# Nanobody recognition of a DsbD N-terminal domain-containing protein

The target is a thiol:disulfide interchange protein DsbD N-terminal domain-containing protein from Gammaproteobacteria.

Target sequence: MSPSLAPWVAALLLIPFGAAAADTSKVVLDPRVEAHSDGTRELVIDARIEPGWILYASDFEQPQIGPRAARVILAGGEQAQGTLRSVAPREGHGRSFAGEYRYTYFSERGQLRLPIAAGSTPVNGTLRAQVCFEESGLCELVQQEIAAR

Starting nanobody, numbered sequentially along the chain: EVQLVESGGGVVQPGGSLRLSCAASGFTIFHFVMSWVRQAPGKGPEWVSSISQFEGPTLYADSVKGRFTISRDNSKNTLYLQMNSLRPEDTALYYCARDNDLGSDPWDFEDVLHSSQGTLVTVSS

The predicted pose of the binder on its target:
Amino acid sequence: MSPSLAPWVAALLLIPFGAAAADTSKVVLDPRVEAHSDGTRELVIDARIEPGWILYASDFEQPQIGPRAARVILAGGEQAQGTLRSVAPREGHGRSFAGEYRYTYFSERGQLRLPIAAGSTPVNGTLRAQVCFEESGLCELVQQEIAAR
Amino acid sequence: EVQLVESGGGVVQPGGSLRLSCAASGFTIFHFVMSWVRQAPGKGPEWVSSISQFEGPTLYADSVKGRFTISRDNSKNTLYLQMNSLRPEDTALYYCARDNDLGSDPWDFEDVLHSSQGTLVTVSS
């Protein structure tokens, strides 16, 4: 377990003390574009999630009070041709004082896919999502820019 | 250590206003759903209001909608409940709570209710 975290922690050590609290380093994204022979494309985002954390997926109805579903916001000039899809997420159920809800999530690894219009690379955008530490319920916002090739 | 300290309660006449505060330590309220819960004498706990983690939305029980406003000041790590147009049925011990967004864990509710004293609001003429 520890050796697989070392490169991840080393990348985190390049971030200075006192970095803004709005960002998170609990997930590493590996975005790419998959082009198909029929001319269609998908934005594919592989995610590696820090042990003990979960990343909420995209395949659930976001409750008014509760977890945030993952979304991709494409840069100007890029156009989605479908909704963000999660590949094989796990299902969970939660409860707040405000009510009960269902969600989907990833642990350890995840993959998100978004059909996109034909065009050049890189395809630029931002992933907005939520990660939480499963044991404590501590949650952090994921707001990471992506440049998929 | 997680701590929540409520304050700002008192005695007020019907139609009056109070602002409750909940100072949090040991965690950062921005990262959690935060809620107000009240318990009237001889009754069970009743949910009042929630504010979602980050800069998400707020939600209110029907009995307080339009009269109460939940908010927070992240720089002070403090949750607030502005209570206007108070009624005798609002008389209760008020607690702030860190709501568990990963699921319904009844132990998390009991931890909050057992770990703080709340602040008493009495609405009477």
């Amino acid at each position: 377990m520890s050796p697989s975290l070392a490169p991840w922690v080393a990348a985190l050590l390049l971030i200075p003390f006192g970095a803004a609290a709005a960002d998170t380093s609990k997930v590493v994204l590996d975005p790419r574009v998959e082009a198909h022979s029929d001319g269609t494309r998908e934005l594919v985002i592989d995610a590696r999630i820090e042990p003990g954390w979960i990343l909420y997926a995209s395949d659930f109805e976001q409750p008014q009070i509760g977890p945030r579903a993952a979304r991709v916001i494409l840069a100007g000039g890029e156009q989605a041709q479908g909704t963000l899809r999660s590949v094989a997420p796990r299902e969970g159920h939660g409860r707040s004082f405000a009510g009960e809800y269902r969600y989907t999530y990833f642990s350890e690894r995840g993959q998100l896919r978004l059909p996109i219009a034909a065009g050049s690379t890189p395809v630029n955008g931002t992933l907005r999502a939520q990660v939480c530490f499963e044991e404590s319920g501590l949650c952090e916002l994921v707001q990471q820019e992506i440049a998929a090739r | 250590e997680v701590q929540l300290v409520e304050s700002g309660g008192g005695v007020v006449q019907p139609g009056g206003s109070l602002r409750l505060s909940c100072a949090a330590s040991g965690f950062t309220i921005f990262h959690f759903v935060m809620s107000w819960v009240r318990q009237a004498p001889g009754k069970g706990p009743e949910w009042v209001s929630s504010i979602s983690q980050f800069e998400g939305p707020t939600l209110y029980a029907d009995s307080v909608k339009g009269r109460f406003t939940i908010s927070r000041d992240n720089s002070k790590n403090t949750l607030y409940l502005q209570m206007n147009s108070l009624r005798p049925e609002d008389t209760a011990l008020y607690y702030c709570a860190r709501d568990n967004d990963l699921g319904s864990d009844p132990w998390d509710f009991e931890d909050v209710l057992h770990s703080s004293q709340g602040t008493l609001v009495t609405v009477s003429s």

All structures and changes in binding are computational predictions, and none is confirmed by measurement.

1. S52Y+Q53N+D101L in the binder is predicted to be strongly unfavorable for binding, so the starting design remains the reference, the best design so far. There, Q53 hydrogen-bonds to target Q130 and the G66 backbone, the D101 backbone bonds to target Y101, and S52 grazes the target's Q64–R68 loop. The mutant cannot be placed reliably. Tyrosine may crowd the loop, or the shorter asparagine may miss its partners, but the effects cannot be separated.

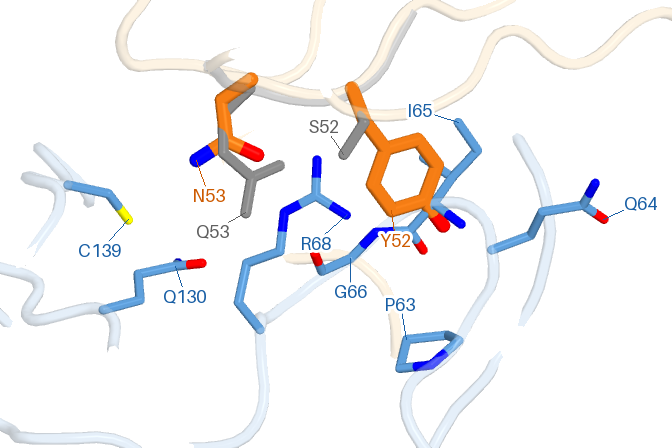
S52Y and Q53N overlaid on the reference pose near target Q64, I65, G66 and Q130, with old side chains gray, new ones orange and target residues blue. Dashes in these pictures mark polar contacts in a single prediction; the text follows the consensus of the predictions, so the two can differ.

2. F54H, compared with the reference, is predicted to reduce affinity for the target. Binder F54 lies against target R68, Q130, C139, E140 and L141. The mutant's pose is uncertain, but a smaller, more polar ring plausibly suits the nonpolar parts of this patch less well.

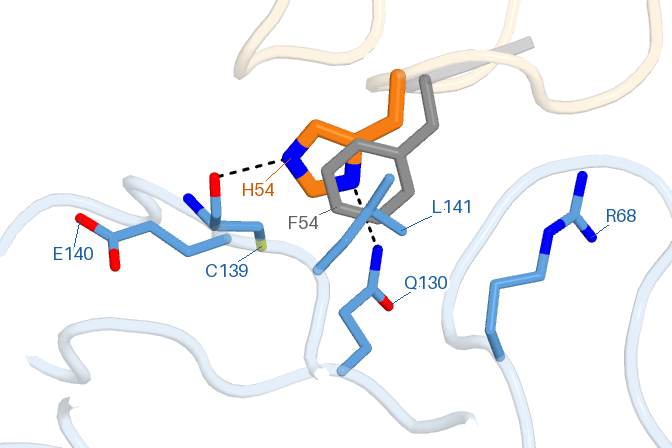
F54H beside target R68, Q130 and C139–L141.

3. Introduced into the binder, F54Y gives a predicted affinity that is severely compromised. No dependable pose emerges. Tyrosine adds only a hydroxyl, which suggests, together with the histidine result, that the patch around target C139 and L141 tolerates extra polarity poorly. Space may also be limited.

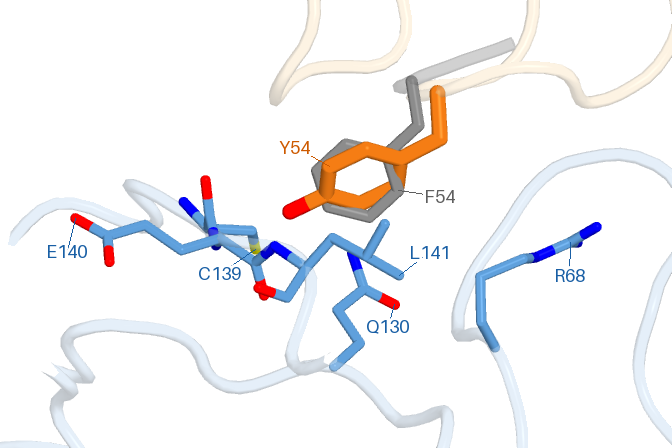
F54Y with target R68, Q130, C139, E140 and L141.

4. Given P57S, the model would expect greatly improved binding, and this mutant becomes the reference. Proline rests on target Q64, whereas serine only brushes Q64, I65 and R68. The gains appear in neighboring binder residues: E55 packs against target R68 and forms a salt bridge with it, and the T58 backbone hydrogen-bonds to target Q64. Removing proline's constraint probably lets the loop settle into these interactions.

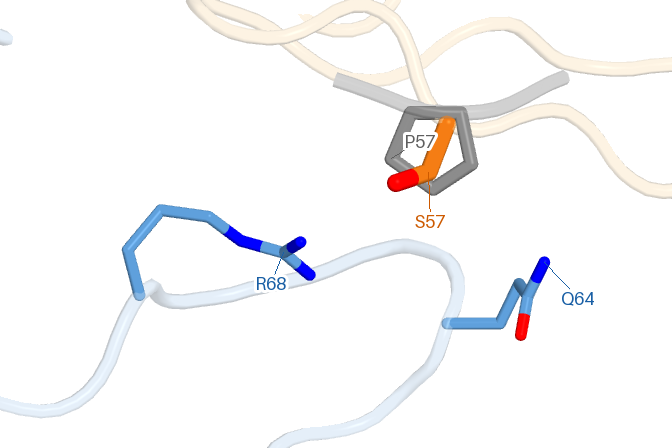
P57S near target Q64 and R68.

5. W107L is predicted to be favorable for binding and joins P57S in the reference. Tryptophan leans on target R95, while leucine meets target F97, an aromatic partner suited to its nonpolar side chain. Binder S52 gains packing against target I65 and the D101 backbone regains its bond to target Y101, although binder P106 leaves target S96. Fuller burial of F97 may explain the benefit.

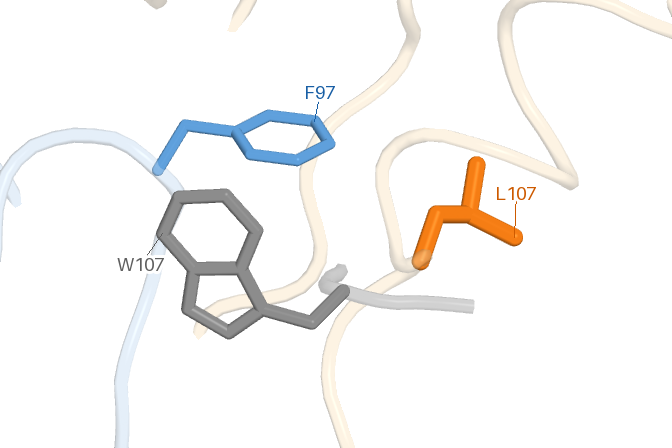
W107L beside target F97, with the earlier binder overlaid on the new pose.

6. H31S+F32Y+D101P is predicted to reduce affinity relative to the reference. S31 gives up histidine's packing against target L138 and its hydrogen bond to the C139 backbone, and Y32 only skims the L138 that phenylalanine rested on. P101 keeps the backbone bond to target Y101 and shifts its packing to C139, while binder S52 loses target I65. The looser hold around L138 is a plausible cause, though no mutation is isolated.

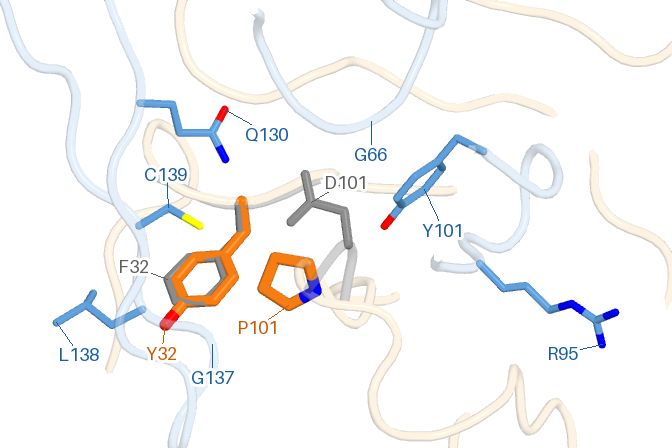
D101P and F32Y near target Y101, G137, L138 and C139.

7. Introduced alone, F32Y gives a computed affinity that is essentially conserved, and the reference stands. Either ring packs against target L138, so the hydroxyl appears to be tolerated, although binder D101 loses its packing against target Y101. F32Y by itself is therefore unlikely to explain the preceding loss.

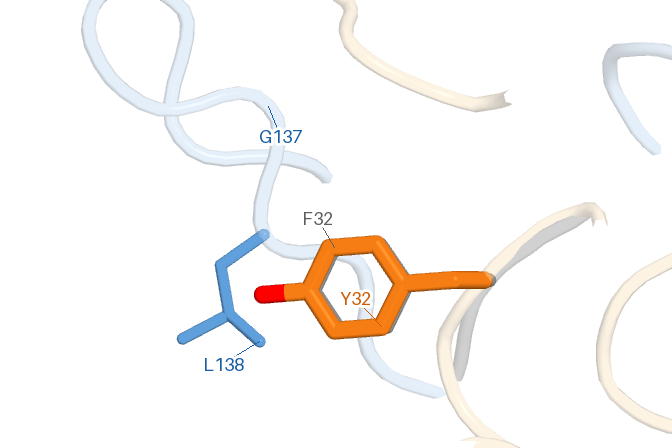
F32Y beside target G137 and L138.

8. Given D99A, the model would expect sharply diminished binding. Aspartate packs against target S96 and F97 and hydrogen-bonds to the F97 backbone, whereas alanine makes no lasting contact. The pose shifts: binder H31 loses its bond to target C139, and binder F32 and V37 leave target L138 and F97, respectively. New contacts from binder F30 to target L141 and binder P106 to target F97 do not compensate. The carboxylate seems to hold the wider interface in register.

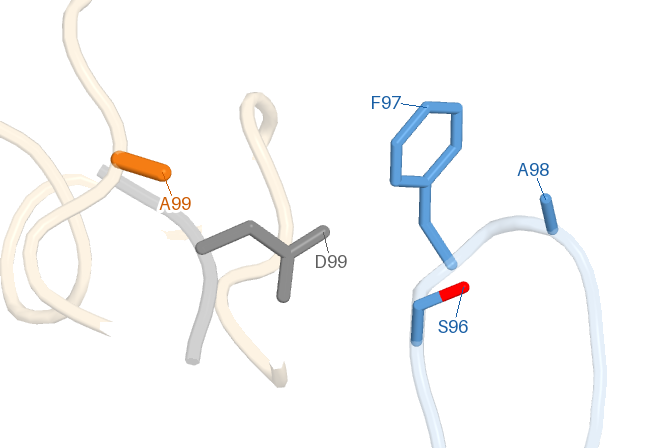
D99A near target S96, F97 and A98.

9. L59F is predicted to be highly unfavorable for binding. Leucine fits against target Q64 and I65, and the mutant has no trustworthy pose. Since both side chains are hydrophobic, the likely difficulty is the size and shape of the rigid ring.

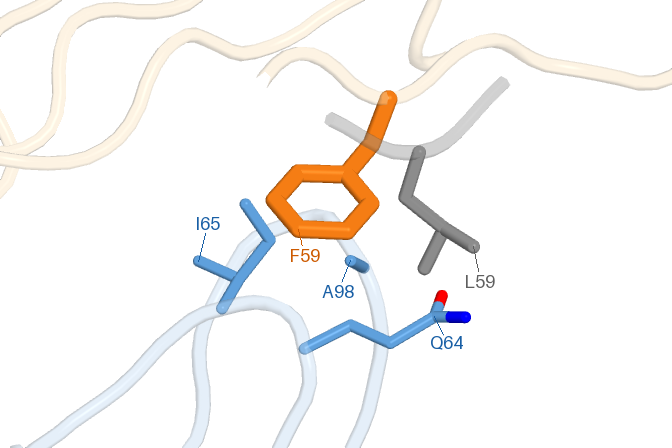
L59F with target Q64, I65 and A98.

10. S35I+Q53G+D99T, compared with the reference, is predicted to reduce affinity greatly. It removes the side chains that hydrogen-bond to target G66, Q130 and F97, and adds bulk where binder S35 lightly meets F97. The new contacts cannot be assigned with confidence. Losing D99 is a reasonable suspect after mutant 8, but the other mutations may contribute.

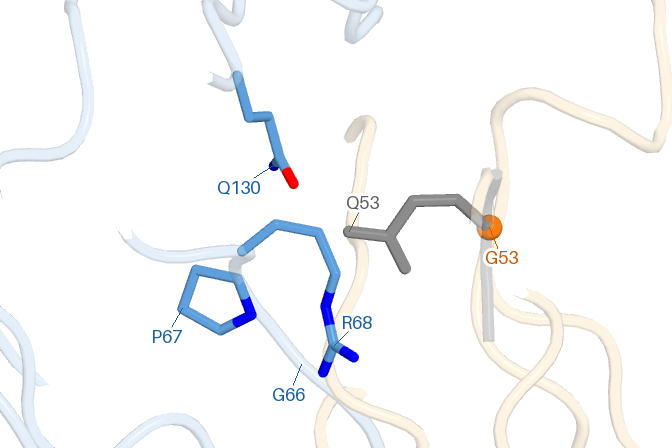
Q53G overlaid on the reference pose near target G66–R68 and Q130.

11. Introduced into the binder, H31W gives a modelled affinity that is compromised. Tryptophan merely grazes target C139 and L141, keeping neither histidine's packing against L138 nor its bond to the C139 backbone. Binder F54 also loses target C139. The indole may be too large to sit closely along this strand.

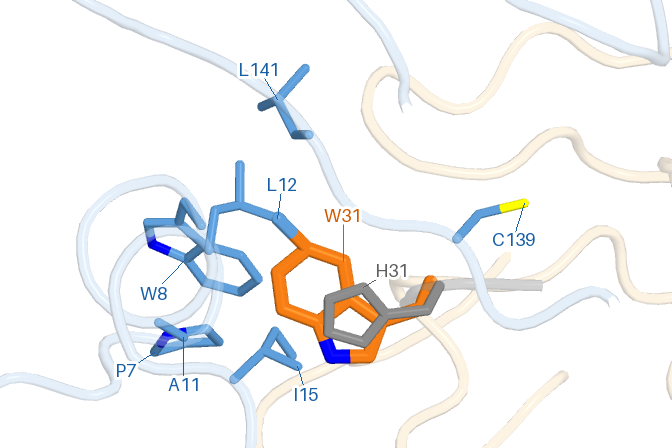
H31W with target C139 and L141, alongside target W8, L12 and I15.

12. Given D101L, the model would expect nearly unaltered binding, and the reference is retained. The hydrogen bond to target Y101 survives, as it comes from the binder's backbone. Side-chain packing moves from target Y101 to G66 and P67. Binder S35 and A97 gain target F97, while binder L59 loses target Q64. Unlike D99, this aspartate appears dispensable.

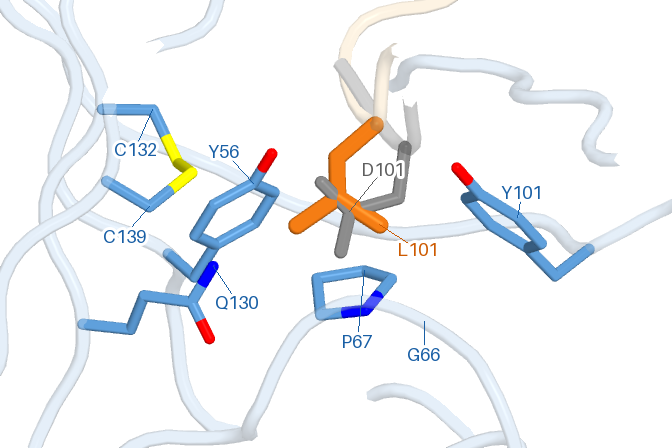
D101L near target G66, P67 and Y101.

13. S50Y is predicted to be very unfavorable for binding. The small serine already packs against target I65, so a phenol ring probably has no room. The mutant yields no reliable pose in which to check this.

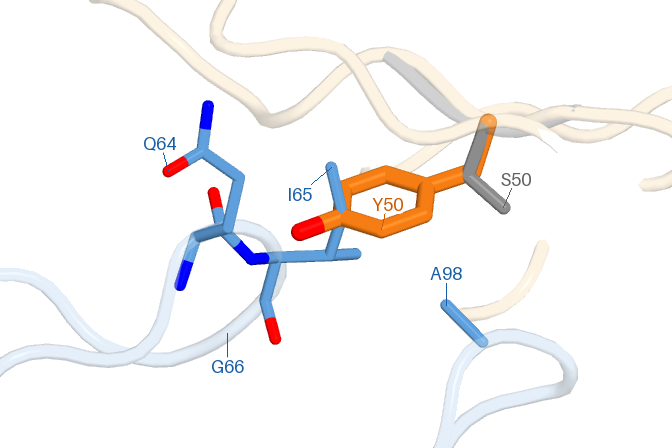
S50Y overlaid on the reference pose beside target Q64–G66 and A98.

14. Q53A+F54L+D101P is predicted to enhance affinity, and all three mutations enter the reference. A53 trades glutamine's hydrogen bonds for packing against target C139. L54 releases target R68 but keeps Q130 and C139–L141. P101 leaves target Y101 to rest on G94 and form a backbone-to-backbone bond with R95. Binder H31 gains a similar bond with target C139, and binder F32 and S35 gain target S136 and F97, respectively. Compact nonpolar side chains may let the backbones approach more closely, but the credit belongs to the set.

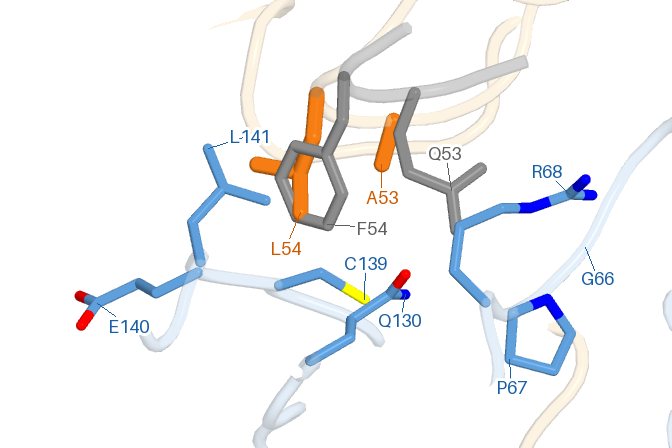
F54L and Q53A near target G66, R68, Q130 and C139–L141.

15. Introduced together, H31S+F32Y+G103S give a predicted affinity that is roughly conserved, and are not carried forward. S31 loses histidine's packing against target L138 and its side-chain hydrogen bond, but keeps the backbone pairing with C139. Y32 covers target S136–L138 as phenylalanine does, and S103, like glycine, hardly reaches the target. The retained backbone bond and ring packing may explain why serine is tolerated here, in contrast to the outcome for mutant 6.

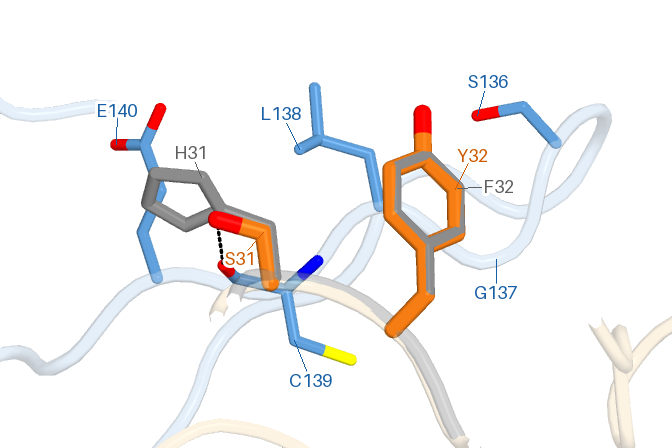
F32Y and H31S along target S136–E140.

16. Given H31N+F32Y+S104K, the model would expect diminished binding. N31 reproduces histidine's contacts with target L138 and C139, and Y32 retains the packing against target S136–L138. K104 just brushes target R95, where serine had no stable contact. The contacts do not explain the loss, although repulsion between lysine and arginine is conceivable.

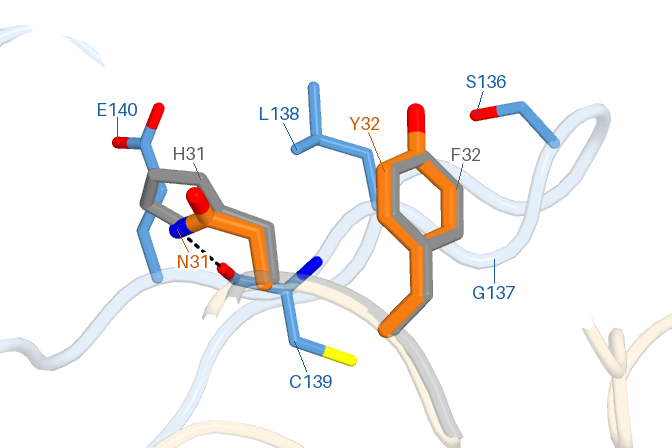
H31N and F32Y along target S136–E140.

The best design overall is mutant 14, which carries Q53A+F54L+P57S+D101P+W107L. It is predicted to bind far better than the starting nanobody, and its interface is modelled with confidence.

Final sequence: EVQLVESGGGVVQPGGSLRLSCAASGFTIFHFVMSWVRQAPGKGPEWVSSISALEGSTLYADSVKGRFTISRDNSKNTLYLQMNSLRPEDTALYYCARDNPLGSDPLDFEDVLHSSQGTLVTVSS

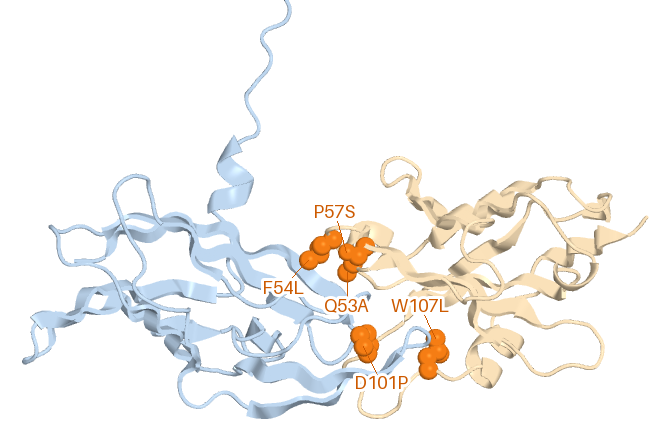
The final complex, with the target pale blue, the binder pale orange and side chains that differ from the start as orange spheres.

The predictions favor a binder that surrounds target F97 with mostly nonpolar side chains, here V37, W47, L107, F109 and V112, together with the small S35. Binder D99 bonds to the backbone of F97 and is best kept as aspartate.

Along target E134–L141, they favor backbone hydrogen bonds backed by close packing. Binder H31 and N100 supply the bonds, while an aromatic ring at 32 and the nonpolar A53, L54 and L102 supply packing. Binder position 101 hydrogen-bonds through its backbone and appears to need no charge.

At the target's Q64–R68 loop, they favor small residues at binder positions 50 and 52, leucine at 59, and serine over proline at 57, with E55 paired to target R68. The changes they discourage are bulky rings at binder positions 50 and 59, polar rings at 54, tryptophan at 31, and removal of the carboxylate at 99.